The starting design is a helical minibinder of 83 residues that lays its second and third helices against an Rrf2 family transcriptional regulator from Erysipelothrix sp. All structures here are computed, and each verdict on binding is a prediction from a modeled interface, not a measurement.

Target sequence: MKLSSKTRYGLACCLYLATTHEKVAVQQLSKDLELSPLYLQQVMSALKNGQIVNSTKGSSGGYELAREASEITLYDCLFTLEPSLFDTTESATNNPDYQYILDKHVFTPLKTNLEESTKSLTLAQLSTKLKEHQSEALMFYI

Starting binder sequence: GPTAADILREAIQAVRSAGSDTQIVEAVDEAGFELLLHGLDESVARQLFDLRDRYGAEAQAGTADVDEALAEVRSLLREVESQ

Predicted starting complex, target first:
């Protein structure tokens, strides 16, 4: 599976917002994530259209999660950023019997498993895992 | 890193091999994001995002024309190659 760059960096943006718990200006995001303001504005536009983030205009503006991090799943983020990932239409053959068997036993189960696994993981859980990872790294220097 | 022409050629191939309007939108969208990621041709990236939005709206309305979208990406490739 190869995710687009927009999707990969879009997920990093989601994790950043879930961890900061506050509105973040595009310039701070640009500095911390090392992505241009224009790139970030386009990613955030996609996330806003998917109701993952809210934006505020003006000099005091910025971006924040639209809902609680515990209410936003990895599925919600991925469906917003790369909806074709969950498209169950896979053409393999013109033979309808072969296509039916592949759809039923291969393509549909693979997509269903991906959907289920991504719905079981929230941005809050990812934020917690990040904090735990950072605490473990710090312990090595004590 | 890739050139702007490399990114646009990959977009052309992705549009040609796409099996759905969603995949066409994503191919055009990815090309725009790749240009921005590598600090290339912001004007071309904005035009790709305009094409993405226009094609997406046409797809919703059932009027999308993949050959027109492909011609627009090829026109952008020619623009980049003339620089």
């Amino acid at each position: 599976m190869k995710l687009s760059s927009k999707t990969r960096y879009g997920l990093a943006c989601c994790l950043y917002l879930a961890t900061t718990h506050e509105k973040v200006a595009v310039q701070q995001l640009s500095k911390d994530l090392e992505l241009s303001p224009l790139y970030l504005q386009q990613v955030m536009s996609a996330l806003k259209n998917g109701q993952i983030v809210n934006s505020t205009k003006g000099s005091s503006g910025g971006y924040e999660l639209a809902r609680e991090a515990s209410e936003i799943t990895l599925y919600d983020c991925l469906f917003t950023l790369e909806p074709s990932l969950f498209d169950t239409t896979e053409s393999a053959t013109n033979n309808p019997d072969y296509q039916y068997i592949l759809d039923k036993h291969v393509f549909t189960p693979l997509k269903t498993n991906l959907e289920e696994s991504t719905k079981s993981l929230t941005l809050a859980q990812l934020s917690t895992k990040l904090k735990e990872h950072q605490s473990e790294a710090l312990m090595f220097y004590i | 890193g890739p050139t702007a022409a490399d990114i646009l050629r990959e977009a052309i191939q992705a549009v040609r091999s796409a099996g759905s309007d969603t995949q066409i939108v994503e191919a055009v969208d990815e090309a725009g994001f790749e240009l921005l990621l590598h600090g290339l041709d912001e004007s071309v990236a904005r035009q790709l995002f305009d094409l993405r939005d226009r094609y997406g709206a046409e797809a919703q309305a059932g009027t999308a024309d993949v050959d027109e979208a492909l011609a627009e990406v090829r026109s952008l490739l020619r623009e980049v190659e003339s620089q």

On helix 2, the binder's Phe33 nestles among target Lys6, Tyr39, Gln42 and Val43. Beside it, Leu36 lies against target Leu38 and Tyr39, and Leu37 against target Tyr9 and Tyr39. The same helix offers polar side chains: Thr22 and Glu26 meet target Ser84, Asp29 forms a salt bridge with target Lys6, Glu30 touches target Ser4, and Glu34 hydrogen-bonds to target Ser5. From helix 3, Glu42 and Arg46 reach target Leu38, while Phe49 rests on target Gln42. Each round mutates the incumbent, the best design so far, and is judged against it.

Round 1 puts isoleucine in place of Phe33 and arginine in place of Glu34. The variant scores far below the incumbent. It cannot be placed reliably on the target, so its contacts are unknown. Losing the broad aromatic ring could be costly, as could putting a positive charge near target Ser5 and Lys6, but the two effects cannot be separated.

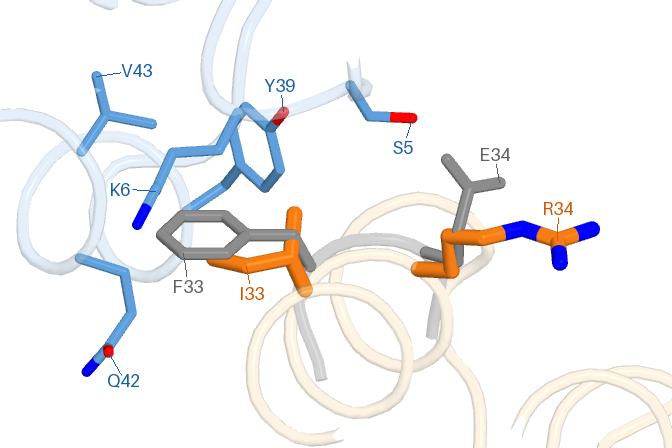
Isoleucine in place of Phe33 and arginine in place of Glu34, with old side chains gray, new ones orange, and target Ser5, Lys6, Tyr39, Gln42 and Val43 blue. Dashes in these pictures mark polar contacts in a single prediction; some don't hold up in repeat predictions, and the text doesn't count them.

Round 2 tries aspartate in place of Glu26, and the predicted effect is negative. The shorter acid keeps the hydrogen bonds to target Ser84 and trades contact with the like-charged target Glu82 for Pro83. Binder Ser20 also gains a hydrogen bond to target Asp87. These contacts do not explain the loss.

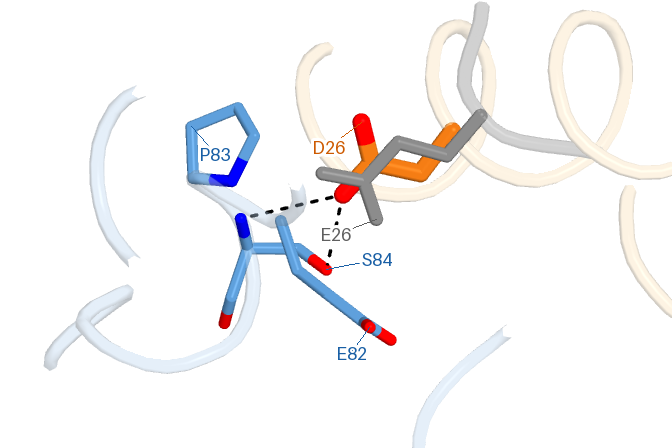
Aspartate in place of Glu26, beside target Glu82, Pro83 and Ser84.

In round 3, aspartate in place of Glu42 is predicted to be tolerated, with essentially no change. Either acid touches target Leu38, suggesting that this contact does not need the extra methylene. The incumbent stays.

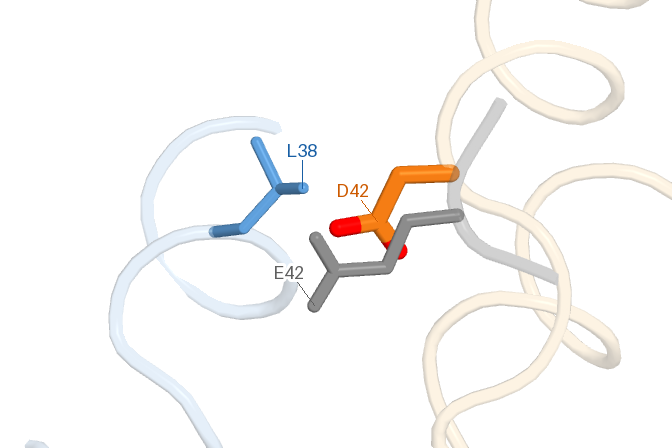
Aspartate in place of Glu42, with target Leu38.

Round 4 combines leucine in place of Phe49 with histidine in place of Arg52. The pair underperforms in silico. Leucine still meets target Gln42, whereas histidine loses the arginine's glancing contact with that residue. A smaller side chain at either position may cover the glutamine less well.

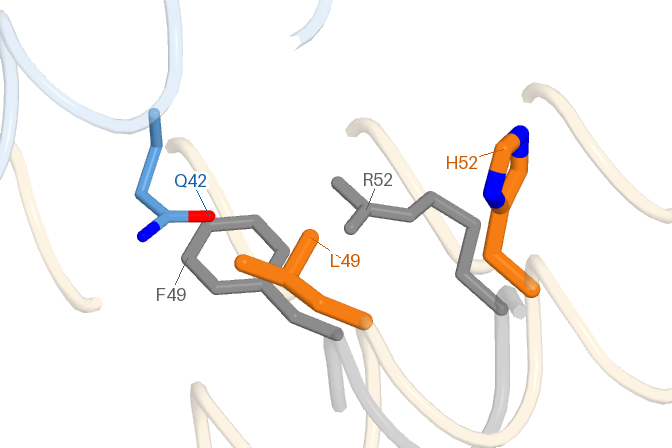
Leucine in place of Phe49 and histidine in place of Arg52, near target Gln42.

Glutamine in place of Leu37, in round 5, brings a large predicted loss. The leucine lay against both target Tyr9 and Tyr39; glutamine touches and hydrogen-bonds to Tyr9 but leaves Tyr39. Another hydrogen bond appears between binder Arg52 and target Gln42. The new polar bonds apparently cannot repay the loss of nonpolar packing against two rings.

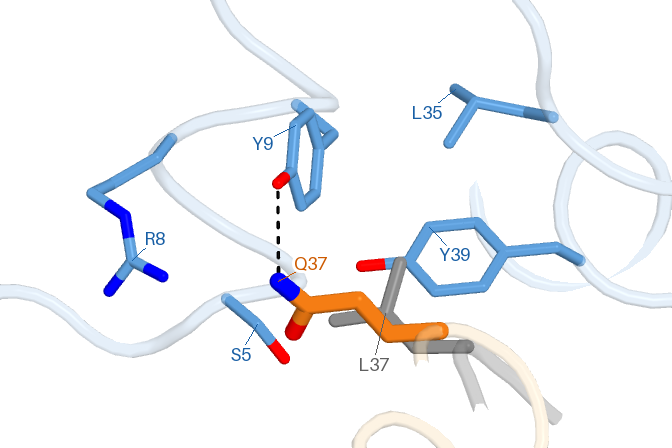
Glutamine in place of Leu37, among target Ser5, Arg8, Tyr9, Leu35 and Tyr39.

Round 6 introduces serine in place of Thr22, alanine in place of Leu37 and glutamate in place of Phe49. Together they are predicted to be severely damaging. No dependable bound arrangement emerges. All three remove nonpolar surface, facing target Ser84, the two tyrosines and Gln42 respectively, so any of them might contribute.

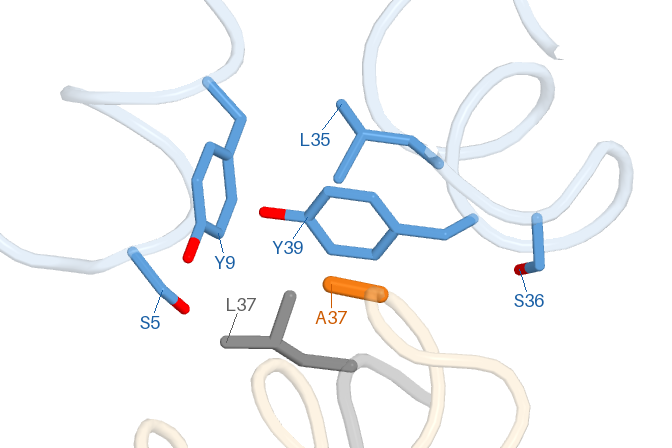
Alanine in place of Leu37, with target Ser5, Tyr9, Leu35, Ser36 and Tyr39.

Round 7 has phenylalanine in place of Leu36, methionine in place of Glu42 and asparagine in place of Arg46. It scores below the incumbent. All three original residues touched target Leu38. The phenylalanine keeps that contact while exchanging target Tyr39 for Gln42, but methionine only grazes Leu38 and asparagine has no lasting partner. Looser enclosure of that target leucine is one plausible cause, though packing against target Ser4 and Lys6 is lost as well.

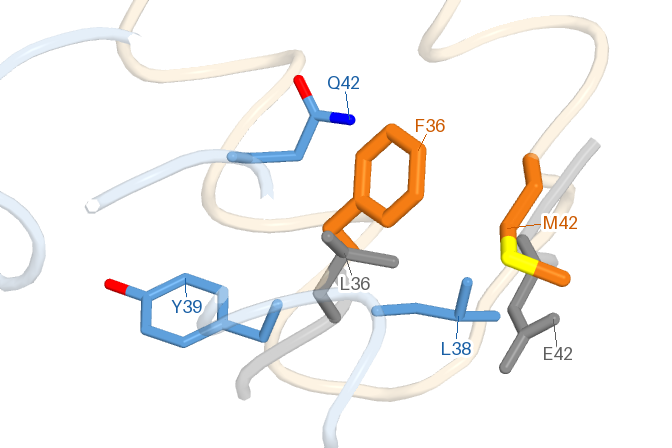
Phenylalanine in place of Leu36 and methionine in place of Glu42, by target Leu38, Tyr39 and Gln42.

With phenylalanine in place of Leu37, round 8 gives a predicted loss. The ring retains target Tyr9 and Tyr39 and additionally reaches target Leu35, so no missing contact accounts for the result. The site may suit the size and branched shape of leucine better than a larger, flat ring.

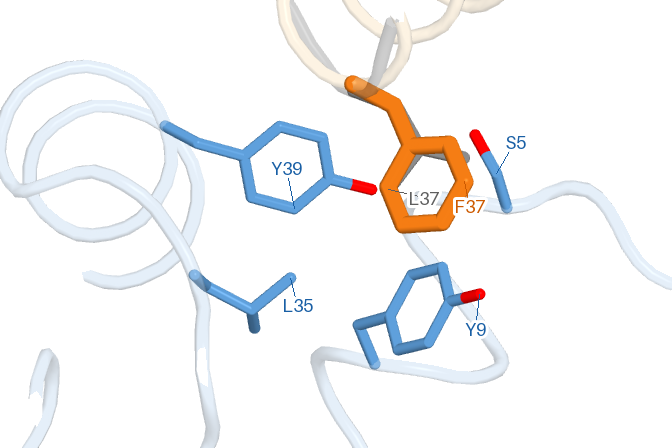
Phenylalanine in place of Leu37, among target Ser5, Tyr9, Leu35 and Tyr39.

Round 9 sets arginine in place of Glu26, and the variant underperforms in silico. The glutamate sat close to target Glu82, a pairing of like charges that arginine converts to a salt bridge. However, the packing and hydrogen bonds at target Ser84, including the bond to its backbone, disappear. They seem to be worth more than the new charge pair.

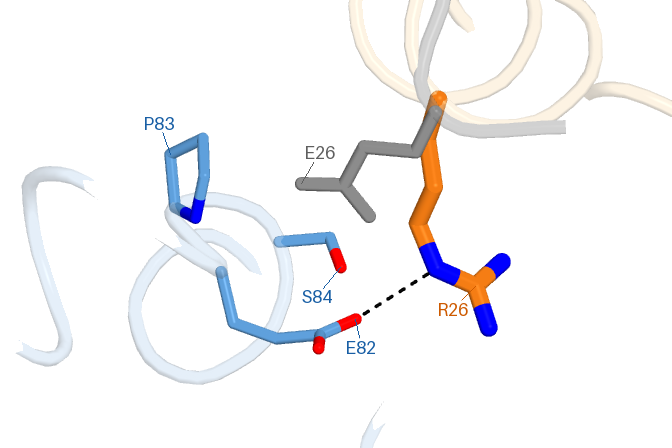
Arginine in place of Glu26, beside target Glu82, Pro83 and Ser84.

Round 10 pairs arginine in place of Gly19 with aspartate in place of Glu30. The predicted effect is positive, and both mutations enter the incumbent. The loop glycine had no lasting target contact, while arginine brushes target Ser91. The shortened acid at position 30 draws back to a faint touch on target Ser4. A long cation may suit this target loop, which carries Asp87 and Glu90, but neither mutation is tested alone.

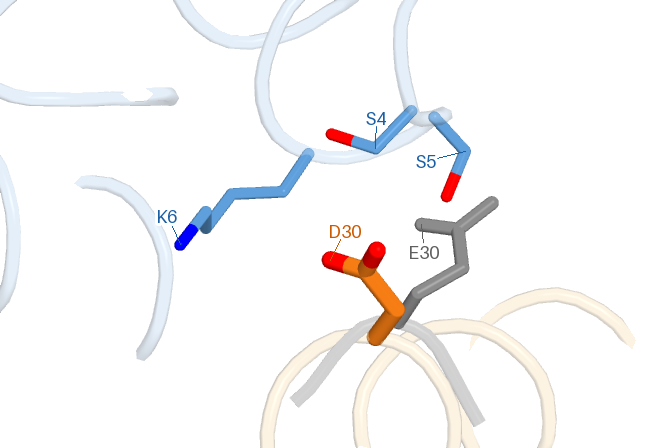
Aspartate in place of Glu30, near target Ser4, Ser5 and Lys6.

Round 11 brings lysine in place of Leu36, leucine in place of Arg46 and tryptophan in place of Phe49. This design scores far below the new incumbent. Its position on the target is too uncertain to read contacts from. Lysine puts a charge where leucine met target Leu38 and Tyr39, and tryptophan might crowd target Gln42. The replaced arginine had only a marginal contact with target Leu38.

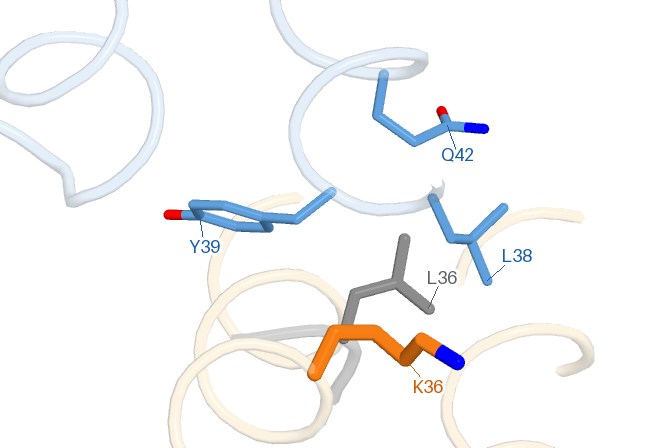
Lysine in place of Leu36, with target Leu38, Tyr39 and Gln42.

In round 12, the binder takes phenylalanine in place of Arg19, isoleucine in place of Leu36 and histidine in place of Leu37. A large predicted loss follows, and the modeled complex is unreliable. A polar ring facing target Tyr9 and Tyr39 would fit the earlier losses at position 37, though altered branching at 36 and the missing loop charge may also matter.

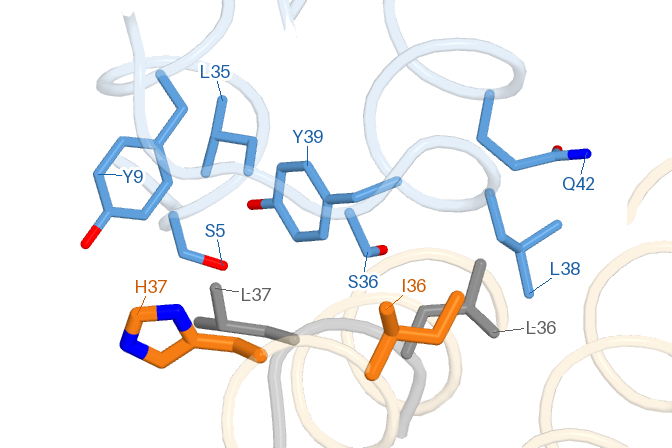
Isoleucine in place of Leu36 and histidine in place of Leu37, with target residues including Tyr9, Leu38, Tyr39 and Gln42.

Round 13 tests tyrosine in place of Phe33 with glutamate in place of Leu36. The predicted effect is strongly negative. No trustworthy placement is found. Both original side chains lay against target Tyr39, and both mutations add oxygen atoms to largely nonpolar contacts. Burying a hydroxyl or carboxylate without a partner is costly, which may be the difficulty here.

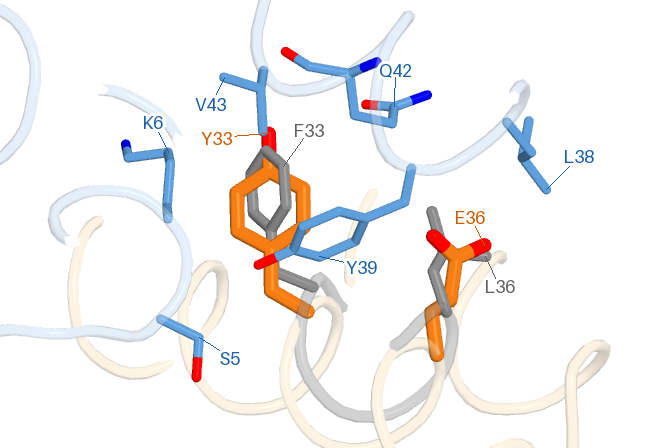
Tyrosine in place of Phe33 and glutamate in place of Leu36, with target residues including Lys6, Leu38, Tyr39 and Val43.

Round 14 combines serine in place of Glu26, tyrosine in place of Phe33 and phenylalanine in place of Leu37. It underperforms in silico by a wide margin, and how it would sit is unresolved. The mutation at 37 was less harmful alone, on an earlier incumbent. This suggests an added cost from disturbing the bonds to target Ser84, adding a hydroxyl near target Val43, or both.

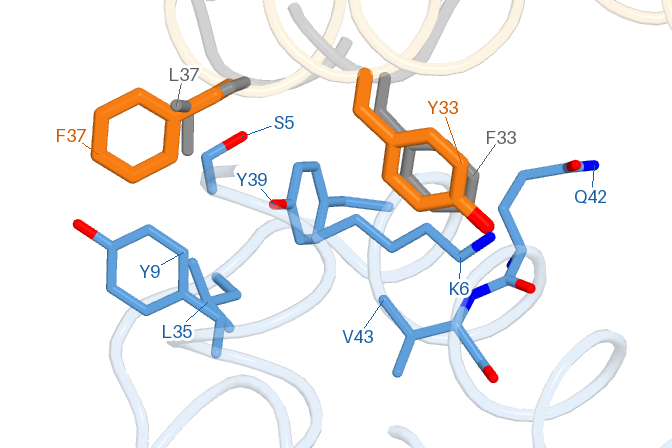
Tyrosine in place of Phe33 and phenylalanine in place of Leu37, with target residues including Lys6, Tyr9, Tyr39 and Val43.

Alanine in place of Leu37 is the only mutation in round 15, and it is predicted to be highly damaging. Its methyl group scarcely reaches target Tyr9 and Tyr39, and binder Glu26 loses a contact with target Pro83. Taken with glutamine and phenylalanine, this implies that the site needs nonpolar bulk first and the shape of leucine second.

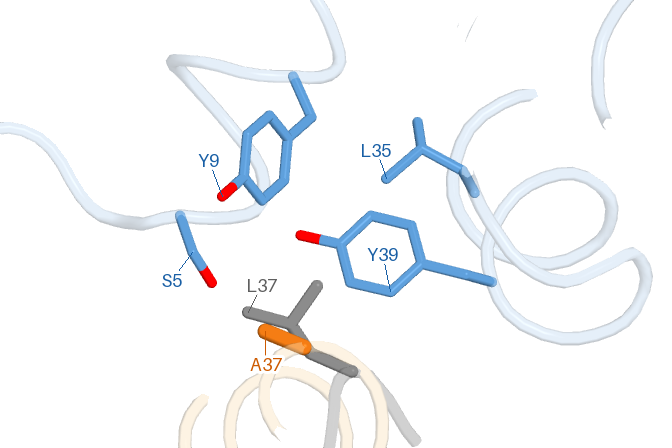
Alanine in place of Leu37, facing target Ser5, Tyr9, Leu35 and Tyr39.

Round 16 puts histidine in place of Leu48. The variant outperforms the incumbent in silico and replaces it. Neither side chain at this helix 3 position makes sustained contact with the target, so the contacts offer no explanation. An indirect effect on the arrangement of the binder's helices is possible.

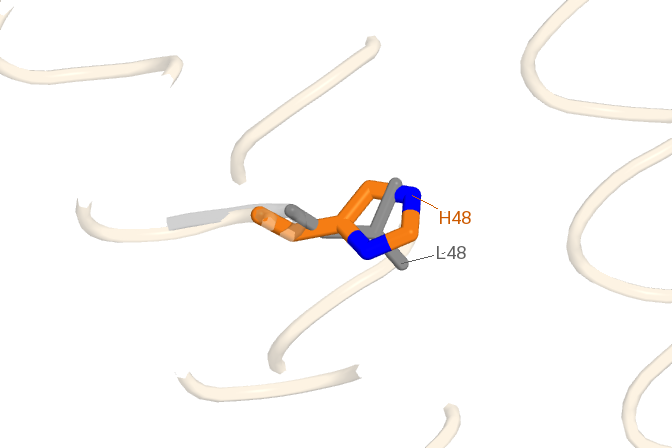
Histidine in place of Leu48, with no target residue close enough to be drawn.

Round 17 tries threonine in place of Asp29 and lysine in place of Arg52. The result is a large predicted loss. Threonine still touches target Lys6 but cannot form the aspartate's salt bridge, and the new lysine gives up a light contact with target Gln42. Binder Asp30 picks up a salt bridge to target Lys6, without rescuing the design. The exact position of the acid may therefore matter.

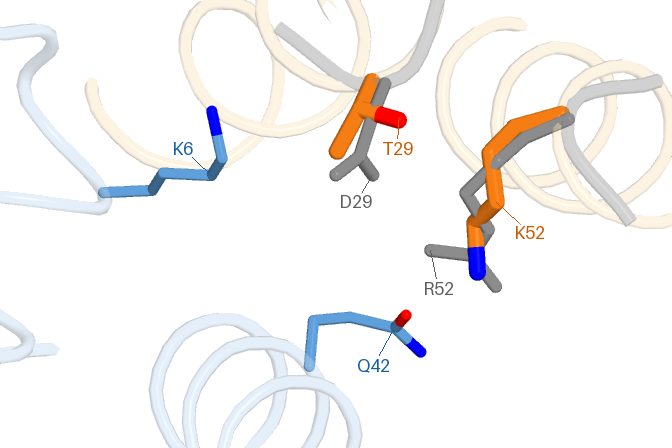
Threonine in place of Asp29 and lysine in place of Arg52, with target Lys6 and Gln42.

Round 18 introduces glycine in place of Ala11, lysine in place of Arg52 and leucine in place of Ala64. The design scores above the incumbent, and all three are carried forward. Binder positions 11, in helix 1, and 64, in a loop, have no regular target contact before or after, and position 52 again loses its faint touch on target Gln42. The contacts leave the gain unexplained. Since Lys52 is acceptable here, losing Asp29 is the likelier cause of the previous round's result.

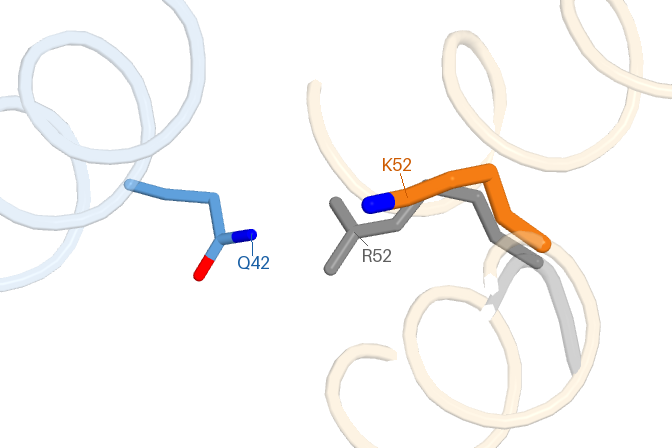
Lysine in place of Arg52, near target Gln42.

In round 19, alanine in place of Gly56 scores about level with the incumbent, which is retained. Alanine generally favors a helix more than glycine does, but neither residue engages the target from this point on helix 3.

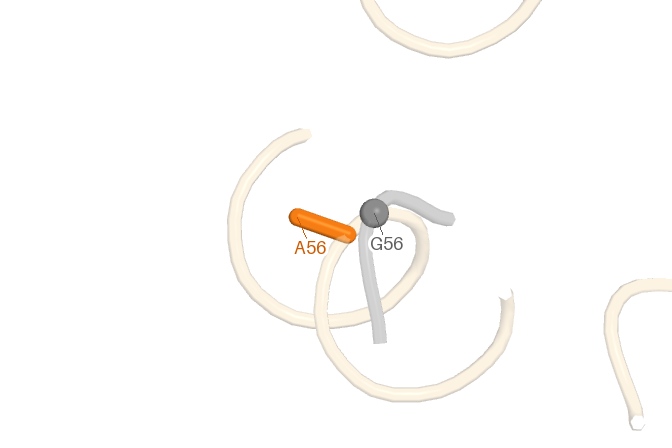
Alanine in place of Gly56, with no target residue near enough to be shown.

The best design overall is thus the one from round 18, which scores far above the start in predicted binding. It carries Arg19 and Asp30 from round 10, His48 from round 16, and Gly11, Lys52 and Leu64 from round 18. Its interface is modeled with confidence, and in this complex binder Arg19 forms a salt bridge with target Glu90.

Final binder sequence: GPTAADILREGIQAVRSARSDTQIVEAVDDAGFELLLHGLDESVARQHFDLKDRYGAEAQAGTLDVDEALAEVRSLLREVESQ

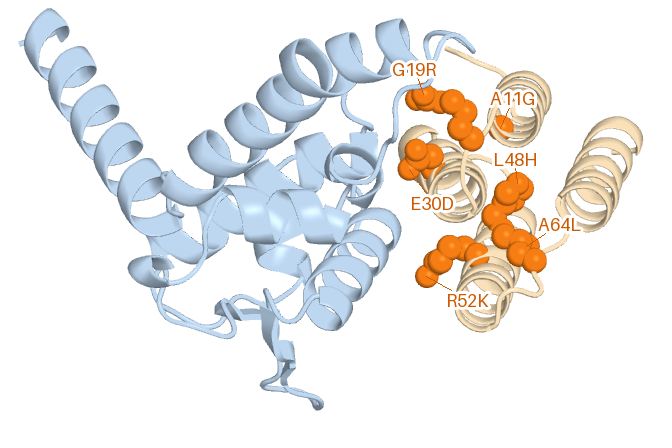
The whole final complex, with the target pale blue, the binder pale orange, and side chains that differ from the start as orange spheres.

For this target, the predictions favor a nonpolar center on the binder's second helix, built around target Tyr39. The clearest preference is for leucine at 37, against target Tyr9 and Tyr39: alanine and glutamine cost a great deal, and phenylalanine also falls short. Phe33 and Leu36 complete the center. Every variant that changes either one fares worse, though always with other mutations present. On helix 3, similarly indirect evidence supports keeping Phe49 against target Gln42, while binder position 42 accepts either acid beside target Leu38.

Around that center, the predictions favor glutamate at binder position 26, hydrogen-bonded to target Ser84 despite the nearby negative charge, and probably aspartate at 29, paired with target Lys6. Arginine at 19 plausibly extends the interface to target Glu90. The predicted gains all come from the rim or from positions away from the target, with the center left intact. The changes to avoid are adding polarity or charge to that center, resizing its side chains, and giving up an established contact just to gain a new hydrogen bond or salt bridge.